# Designing a minibinder against a cytochrome c domain-containing protein from Flavobacteriales

Target sequence: MITKLTLGFTFLTAVYGFFSNKNSDYISKTNNITRIEQQQTPLQKSIAQGKEIYTDFCVQCHLANGKGNGTTFPPLDGSNWLKTKITESIHAVKYGQKGEIIVNQKKYNGIMPPMGLSDEEVADVMNYILNSWSNKSTKMITLKEVAAVKP

Starting binder, the first template: MTKKLRMTMGDYEVTAEVEPYDDPDDPNLYLLSFEYDGETHEVIIKIDEEPEEIEIDDPEVLKEMSRAERKAFMKLFHYLFLGGESDDMELLN

Backbone model:
Amino acid sequence: MITKLTLGFTFLTAVYGFFSNKNSDYISKTNNITRIEQQQTPLQKSIAQGKEIYTDFCVQCHLANGKGNGTTFPPLDGSNWLKTKITESIHAVKYGQKGEIIVNQKKYNGIMPPMGLSDEEVADVMNYILNSWSNKSTKMITLKEVAAVKP
Amino acid sequence: MTKKLRMTMGDYEVTAEVEPYDDPDDPNLYLLSFEYDGETHEVIIKIDEEPEEIEIDDPEVLKEMSRAERKAFMKLFHYLFLGGESDDMELLN
Repeated sequence: MITKLTLGFTFLTAVYGFFSNKNSDYISKTNNITRIEQQQTPLQKSIAQGKEIYTDFCVQCHLANGKGNGTTFPPLDGSNWLKTKITESIHAVKYGQKGEIIVNQKKYNGIMPPMGLSDEEVADVMNYILNSWSNKSTKMITLKEVAAVKP
Repeated sequence: MTKKLRMTMGDYEVTAEVEPYDDPDDPNLYLLSFEYDGETHEVIIKIDEEPEEIEIDDPEVLKEMSRAERKAFMKLFHYLFLGGESDDMELLN
């Protein structure tokens, strides 16, 4: 593949130096991120907890990229239904969703079961979803908001 | 018809069984039983055909489960009733 003396040394040195520089920069940025994260806002904490809930309960259907499967599982990324129907979205997470809905001008008539989440877990996963992929929200979904949504 | 399966979830092995649930007033019921970390859980699933719907008969039972137990239930539910596939599942019959 390479000559033992010239190409081997040059290639290994360049790759090693490249990784070492990247690792040094990465370690420095990671330390700064860790110090900043000790000052997380309530919303940032909720988003972090919500990511774990999404991974455990939502990802199988809506996928890690939030795009769903294009047929029975609607997208959460860029969803007009999610953005304009927050109360209904909370209701769907708490109690499940059935019946036809229209998401981004496309019909979906799948079944989303209730998942037994606590009101806190619902708030956290909603905050994750509303601030993931292309979604951005300045308002935090609160425990009181979730608790107020009834069957 | 009874289905039996085994699922690996982290350090735990979940065994599960699905069978018709006899109710003279509702023939569309199925009993999903699963065992997680020594605890057995039972959930009744209703499958309607007009309109086609799959639902949990009494979803309040989920609130009595731990987060890990609910996660196990959801993986089983997705595989058994929503057409999901998983490398962690093994049919026993």

Every structure and binding outcome described here comes from computation rather than experimental measurement.

## Arginine 70 to histidine

Arg70, in binder helix 2, rests against target Phe57 and Gly116, hydrogen-bonds to the Gly116 backbone and forms a salt bridge with Glu121. Should histidine here be adopted or avoided?

Avoided: predicted binding drops sharply. No reliable bound structure emerges, but histidine, shorter and mostly uncharged, probably cannot keep both polar links.

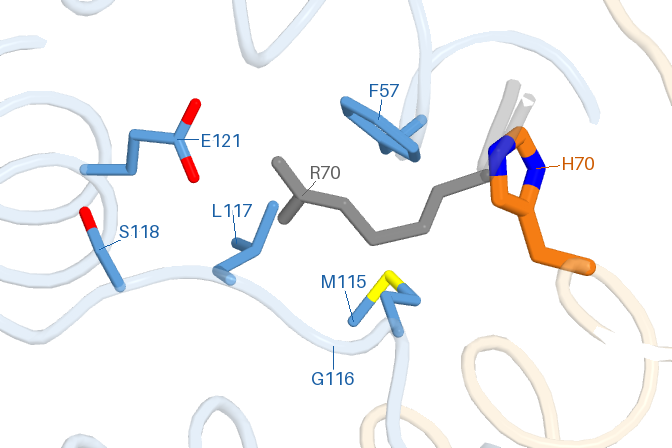
Arginine 70 to histidine, with the old side chain gray, the new one orange and target residues, including Phe57, Gly116 and Glu121, blue. The close-ups each come from a single predicted structure, whose polar contacts are dashed; only those that persist from model to model count as bonds in the text.

## Glutamate 55 to leucine, histidine 78 to asparagine

Binder Glu55, in strand 5, pairs with target Lys98, while His78, in helix 2, touches target Gln60 and Cys61. Imagine leucine and asparagine in their places. How would affinity compare?

Predicted affinity is lower than the template's. The binder's placement is uncertain; a lost salt bridge, lost ring packing or both could be responsible.

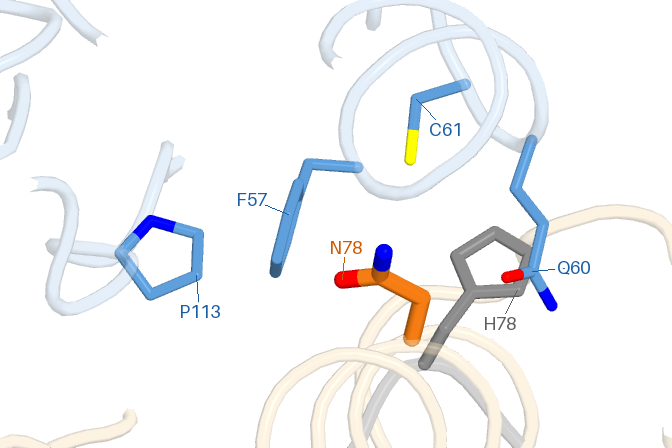
Histidine 78 to asparagine, with target Gln60 and Cys61.

## Isoleucines 54 and 56 to alanine

In binder strand 5, Ile54 contacts target Ile111 and Ile56 contacts target Pro114. If both became alanine, which way would binding move?

Steeply downward, the prediction says. The new contacts are unresolved, but methyl groups are probably too small to cover this nonpolar loop. The two effects cannot be separated.

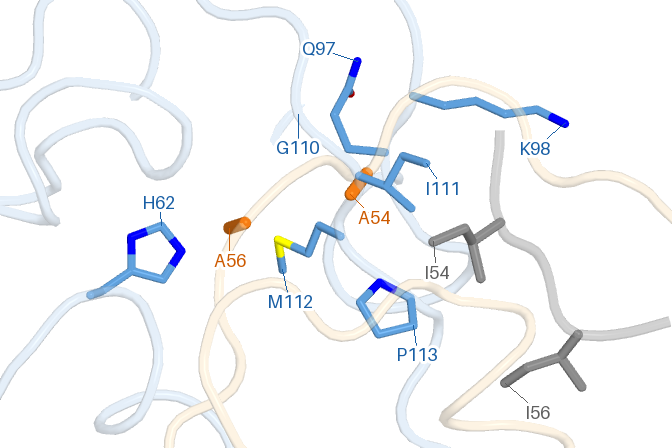
Isoleucines 54 and 56 to alanine, with target Lys98, Ile111 and Pro113.

## Leucine 62 to glycine, lysine 71 to arginine

Leu62, in binder helix 1, lies against target Met115 and Gly116; Lys71, in helix 2, forms a salt bridge with target Asp56. Do glycine and arginine here improve complementarity?

No, modelled binding worsens, with no dependable arrangement to inspect. Glycine may cost packing and helix stability, while arginine keeps the charge but may fit differently.

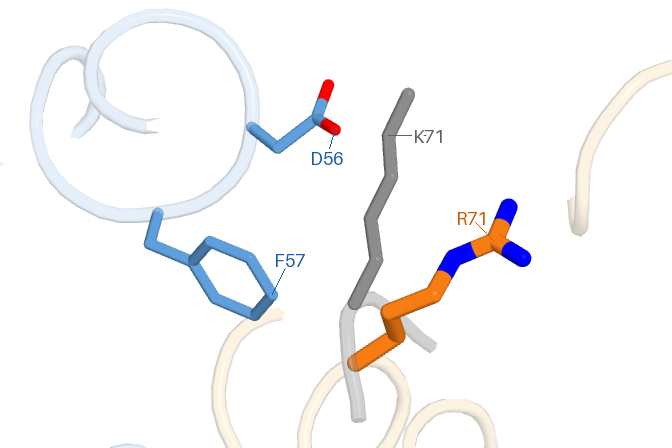
Lysine 71 to arginine, with target Asp56 and Phe57.

## Arginine 70 to phenylalanine

Binder Arg70 touches the ring of target Phe57, as well as Gly116 and Glu121. Can you tell whether phenylalanine here helps or damages the interface?

Binding is predicted to suffer badly. The geometry is unclear, but any ring-to-ring packing apparently cannot replace arginine's hydrogen bond and salt bridge.

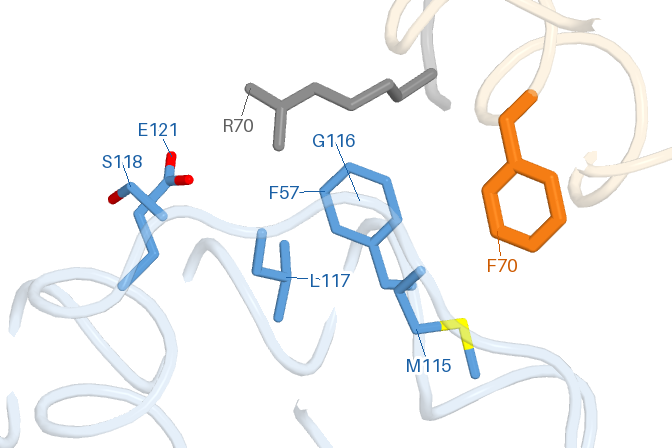
Arginine 70 to phenylalanine, with target Phe57, Gly116 and Glu121.

## Arginine 70 to glutamate

This step reverses the charge of binder Arg70, the partner of target Glu121. Would the glutamate variant be preferred over the template?

No, the template is expected to bind far better. The variant cannot be placed reliably, plausibly because its carboxylate repels target Glu121.

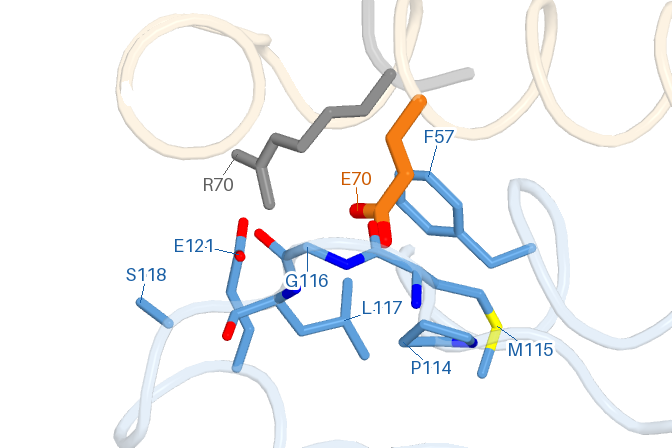
Arginine 70 to glutamate, with target Phe57, Gly116 and Glu121.

## Arginine 70 to tyrosine

Binder Arg70 donates a hydrogen bond to the backbone of target Gly116. Should tyrosine, also a donor, be adopted or avoided?

Avoided: computed binding falls greatly, leaving no trustworthy complex. A hydroxyl on a rigid ring probably cannot stand in for a flexible, positively charged side chain.

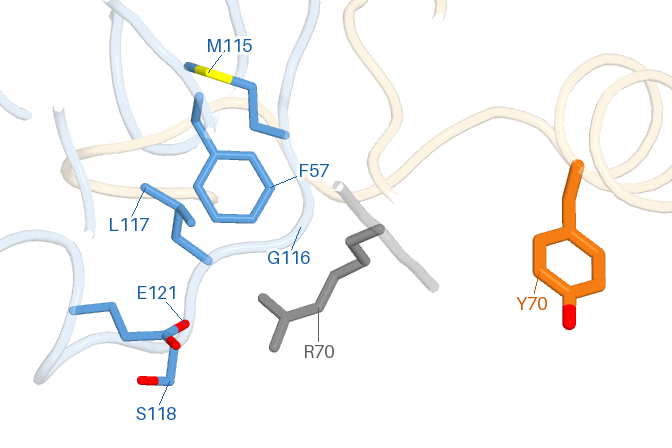
Arginine 70 to tyrosine, with target Phe57, Gly116 and Glu121.

## Isoleucine 54 to valine, leucine 62 to proline

Binder Ile54 meets target Ile111, and binder Leu62 meets target Met115 and Gly116. Picture the template with valine and proline instead. How would affinity compare?

Predicted affinity is much lower, and the contacts are uncertain. Proline lacks a backbone amide hydrogen and may distort helix 1, though this step cannot exclude a cost from valine.

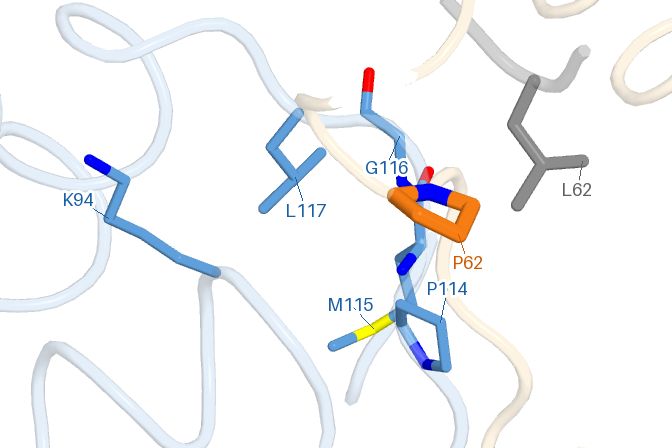
Leucine 62 to proline, with target Met115 and Gly116.

## Arginine 70 to aspartate

Binder Arg70 spans target Phe57, Gly116 and Glu121. Supposing the template acquired aspartate here, where would binding go?

Far downward, by prediction, with no convincing bound arrangement. Short and negative, aspartate probably offers neither the reach nor the charge this site favors.

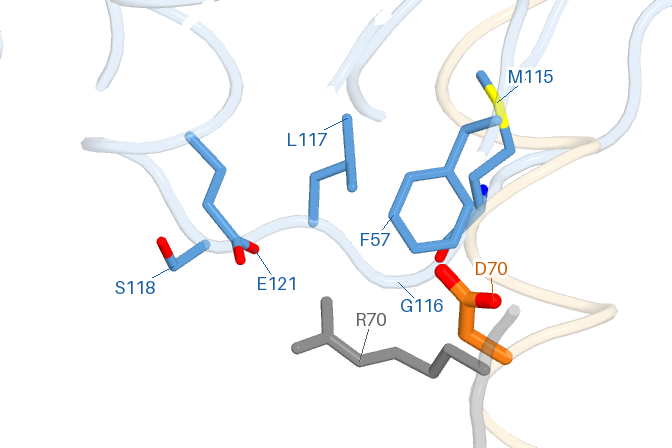
Arginine 70 to aspartate, with target Phe57, Gly116 and Glu121.

## Lysine 75 to alanine

Lys75, in binder helix 2, only grazes target Gln60. Does alanine here improve the fit between the proteins?

No, predicted binding worsens greatly and the binder's position becomes uncertain. Such a faint contact does not explain so large a loss.

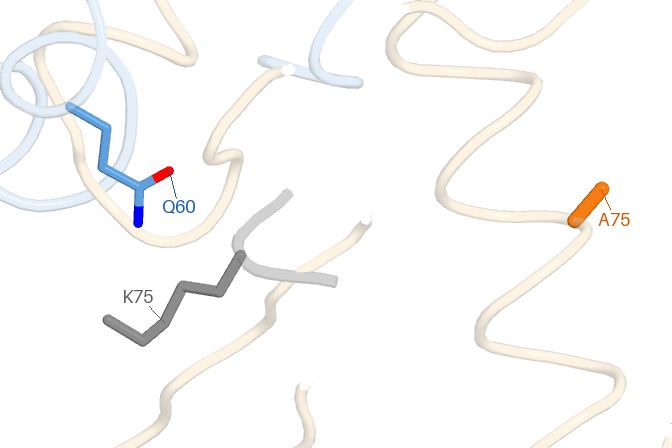
Lysine 75 to alanine, with target Gln60.

## Glutamate 55 to tryptophan

Binder Glu55 forms a salt bridge with target Lys98. Could you say whether tryptophan here damages the interface?

It seems not to: modelled binding holds about level. Trp55 lies against target Lys98, so packing may compensate for the lost charge pair. The template keeps Glu55.

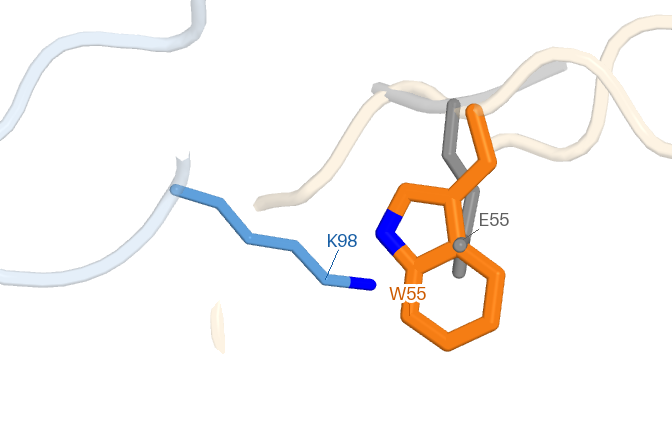
Glutamate 55 to tryptophan, with target Lys98.

## Glutamate 53 to aspartate

Glu53, in binder strand 5, also pairs with target Lys98. Would an aspartate variant be preferred for engaging the target?

Yes, it is predicted to bind far better, and it becomes the template. Asp53 keeps the salt bridge and now also nestles against target Lys98. One methylene shorter, it may hold the charge pair more snugly, with less flexibility to lose on binding.

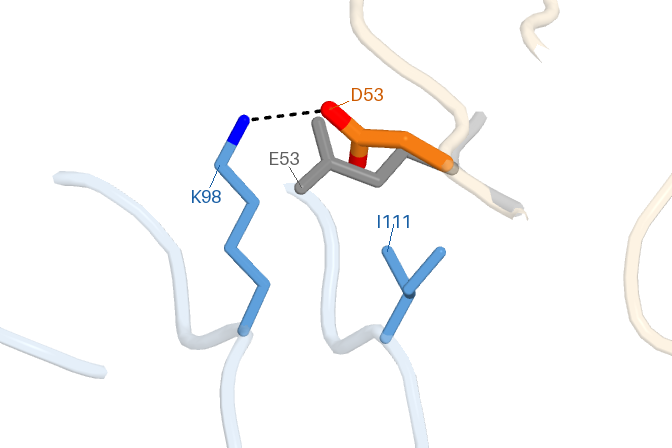
Glutamate 53 to aspartate, with target Lys98 and Ile111.

## Leucine 62 to proline, lysine 71 to arginine

In the new template, Leu62 touches target Met115, and Lys71 pairs with target Asp56. Should proline and arginine here be adopted or avoided?

Avoided: expected binding drops steeply, and no clear complex forms in the model. Helix distortion could explain both Pro62 results, but neither substitution is tested alone.

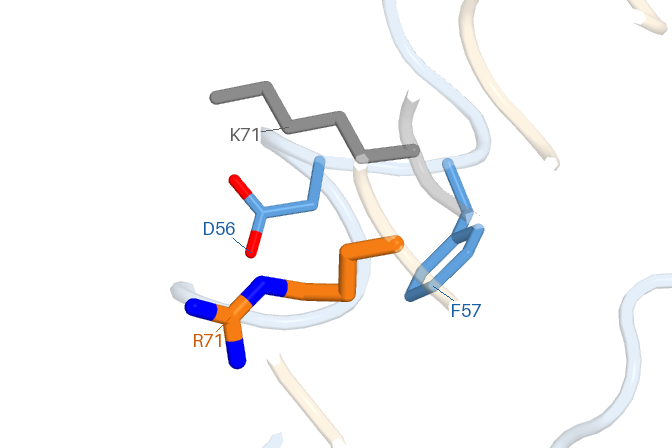
Lysine 71 to arginine, with target Asp56 and Phe57.

## Methionine 74 to leucine

Met74, in binder helix 2, sits among target Phe57, Pro113 and Met115. Imagine changing only this residue to leucine. How would affinity compare?

Computed affinity is roughly unchanged. Leu74 contacts target Phe57 and Met115 but misses Pro113, suggesting that this hydrophobic patch tolerates some change in shape. The template retains Met74.

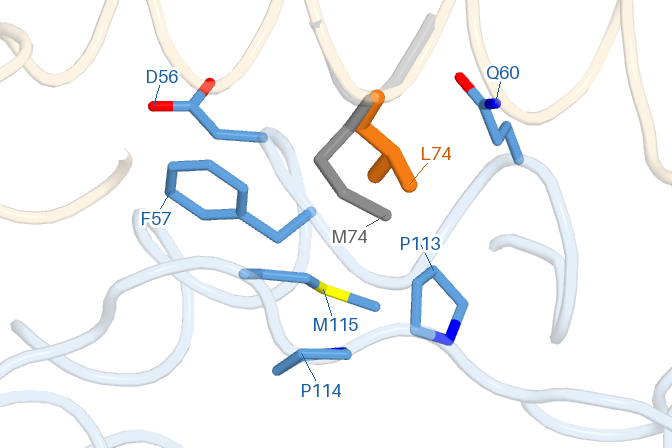
Methionine 74 to leucine, with target Phe57, Pro113 and Met115.

## Glutamate 55 to tyrosine, methionine 74 to lysine

Binder Glu55 pairs with target Lys98, and binder Met74 covers that same hydrophobic patch. If they became tyrosine and lysine, which way would binding move?

Sharply downward, in the prediction. Tyr55 only brushes target Lys98, Lys74 keeps target Phe57 and Met115 but loses Pro113, and binder Pro59 parts from target Pro114. Since another aromatic is tolerated at 55, a charge in the hydrophobic patch is a plausible cause, though tyrosine may contribute.

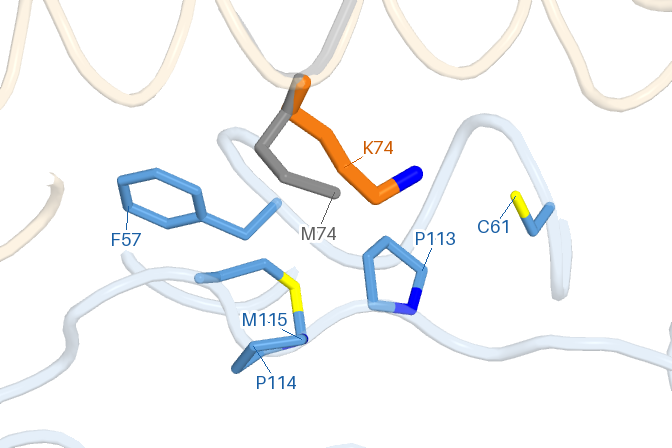
Methionine 74 to lysine, with target Phe57, Pro113 and Met115.

## Glutamate 35 to threonine, histidine 78 to phenylalanine

Glu35, in binder strand 3, has no lasting contact with the target; binder His78 touches target Gln60 and Cys61. Do threonine and phenylalanine here improve complementarity?

Yes, predicted binding improves, and both substitutions enter the template. Phe78 keeps histidine's contacts and adds target Phe73, while Thr35 still has no steady partner on the target. Aromatic packing may explain the gain, but an indirect effect of Thr35 remains possible.

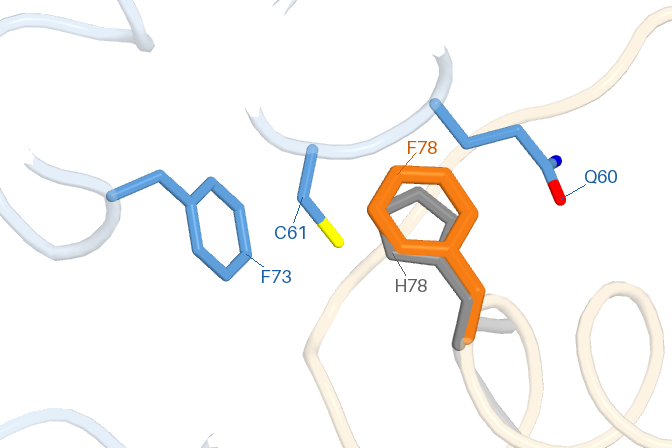
Histidine 78 to phenylalanine, with target Gln60, Cys61 and Phe73.

## Isoleucine 54 to valine

Binder Ile54 leans on target Ile111. Can you tell whether valine alone helps or damages the interface?

Neither: predicted binding stays about the same, so Ile54 remains. Val54 still reaches target Ile111. This points toward Pro62 as the cause of their earlier joint loss, although the template has since changed.

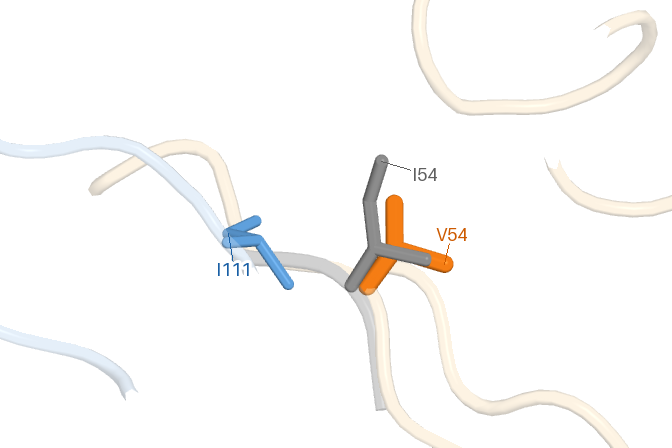
Isoleucine 54 to valine, with target Ile111.

## What this target wants from a binder

The best design carries glutamate 35 to threonine, glutamate 53 to aspartate and histidine 78 to phenylalanine. Its interface is modelled with confidence, and it is predicted to bind far better than the start.

Final sequence: MTKKLRMTMGDYEVTAEVEPYDDPDDPNLYLLSFTYDGETHEVIIKIDEEPEDIEIDDPEVLKEMSRAERKAFMKLFFYLFLGGESDDMELLN

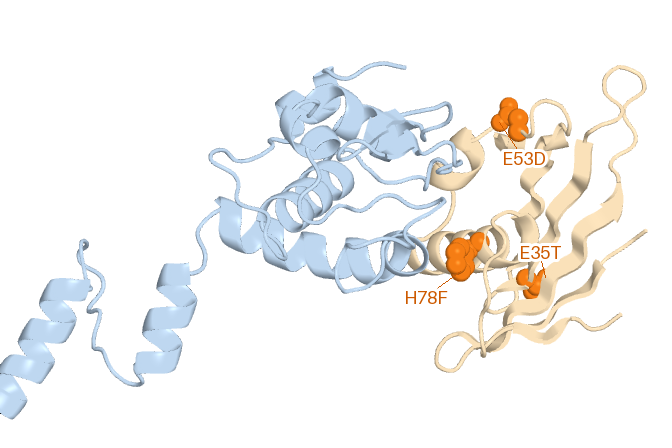
The final complex, with the target pale blue, the binder pale orange and side chains that differ from the start as orange spheres.

Along binder helix 2, the predictions favor arginine at 70, reaching target Glu121 and the Gly116 backbone; all five replacements fare far worse. They favor a nonpolar residue at 74, either methionine or leucine, and probably phenylalanine at 78, beside target Phe73. Binder Arg67 and Lys71 pair with target Asp56, and binder Phe77 meets target Pro113, though their individual importance is untested.

Along binder strand 5, the predictions favor aspartate at 53 facing target Lys98, and accept glutamate or tryptophan at 55. Isoleucine or valine at 54, together with binder Ile56, Pro59 and Leu62, gives nonpolar cover to the target loop from Ile111 to Gly116.

The predictions discourage replacing binder Arg70 or trimming Lys75 to alanine. On the weaker evidence of paired substitutions, they also discourage alanines at 54 and 56, glycine or proline at 62, arginine at 71, lysine at 74 and asparagine at 78.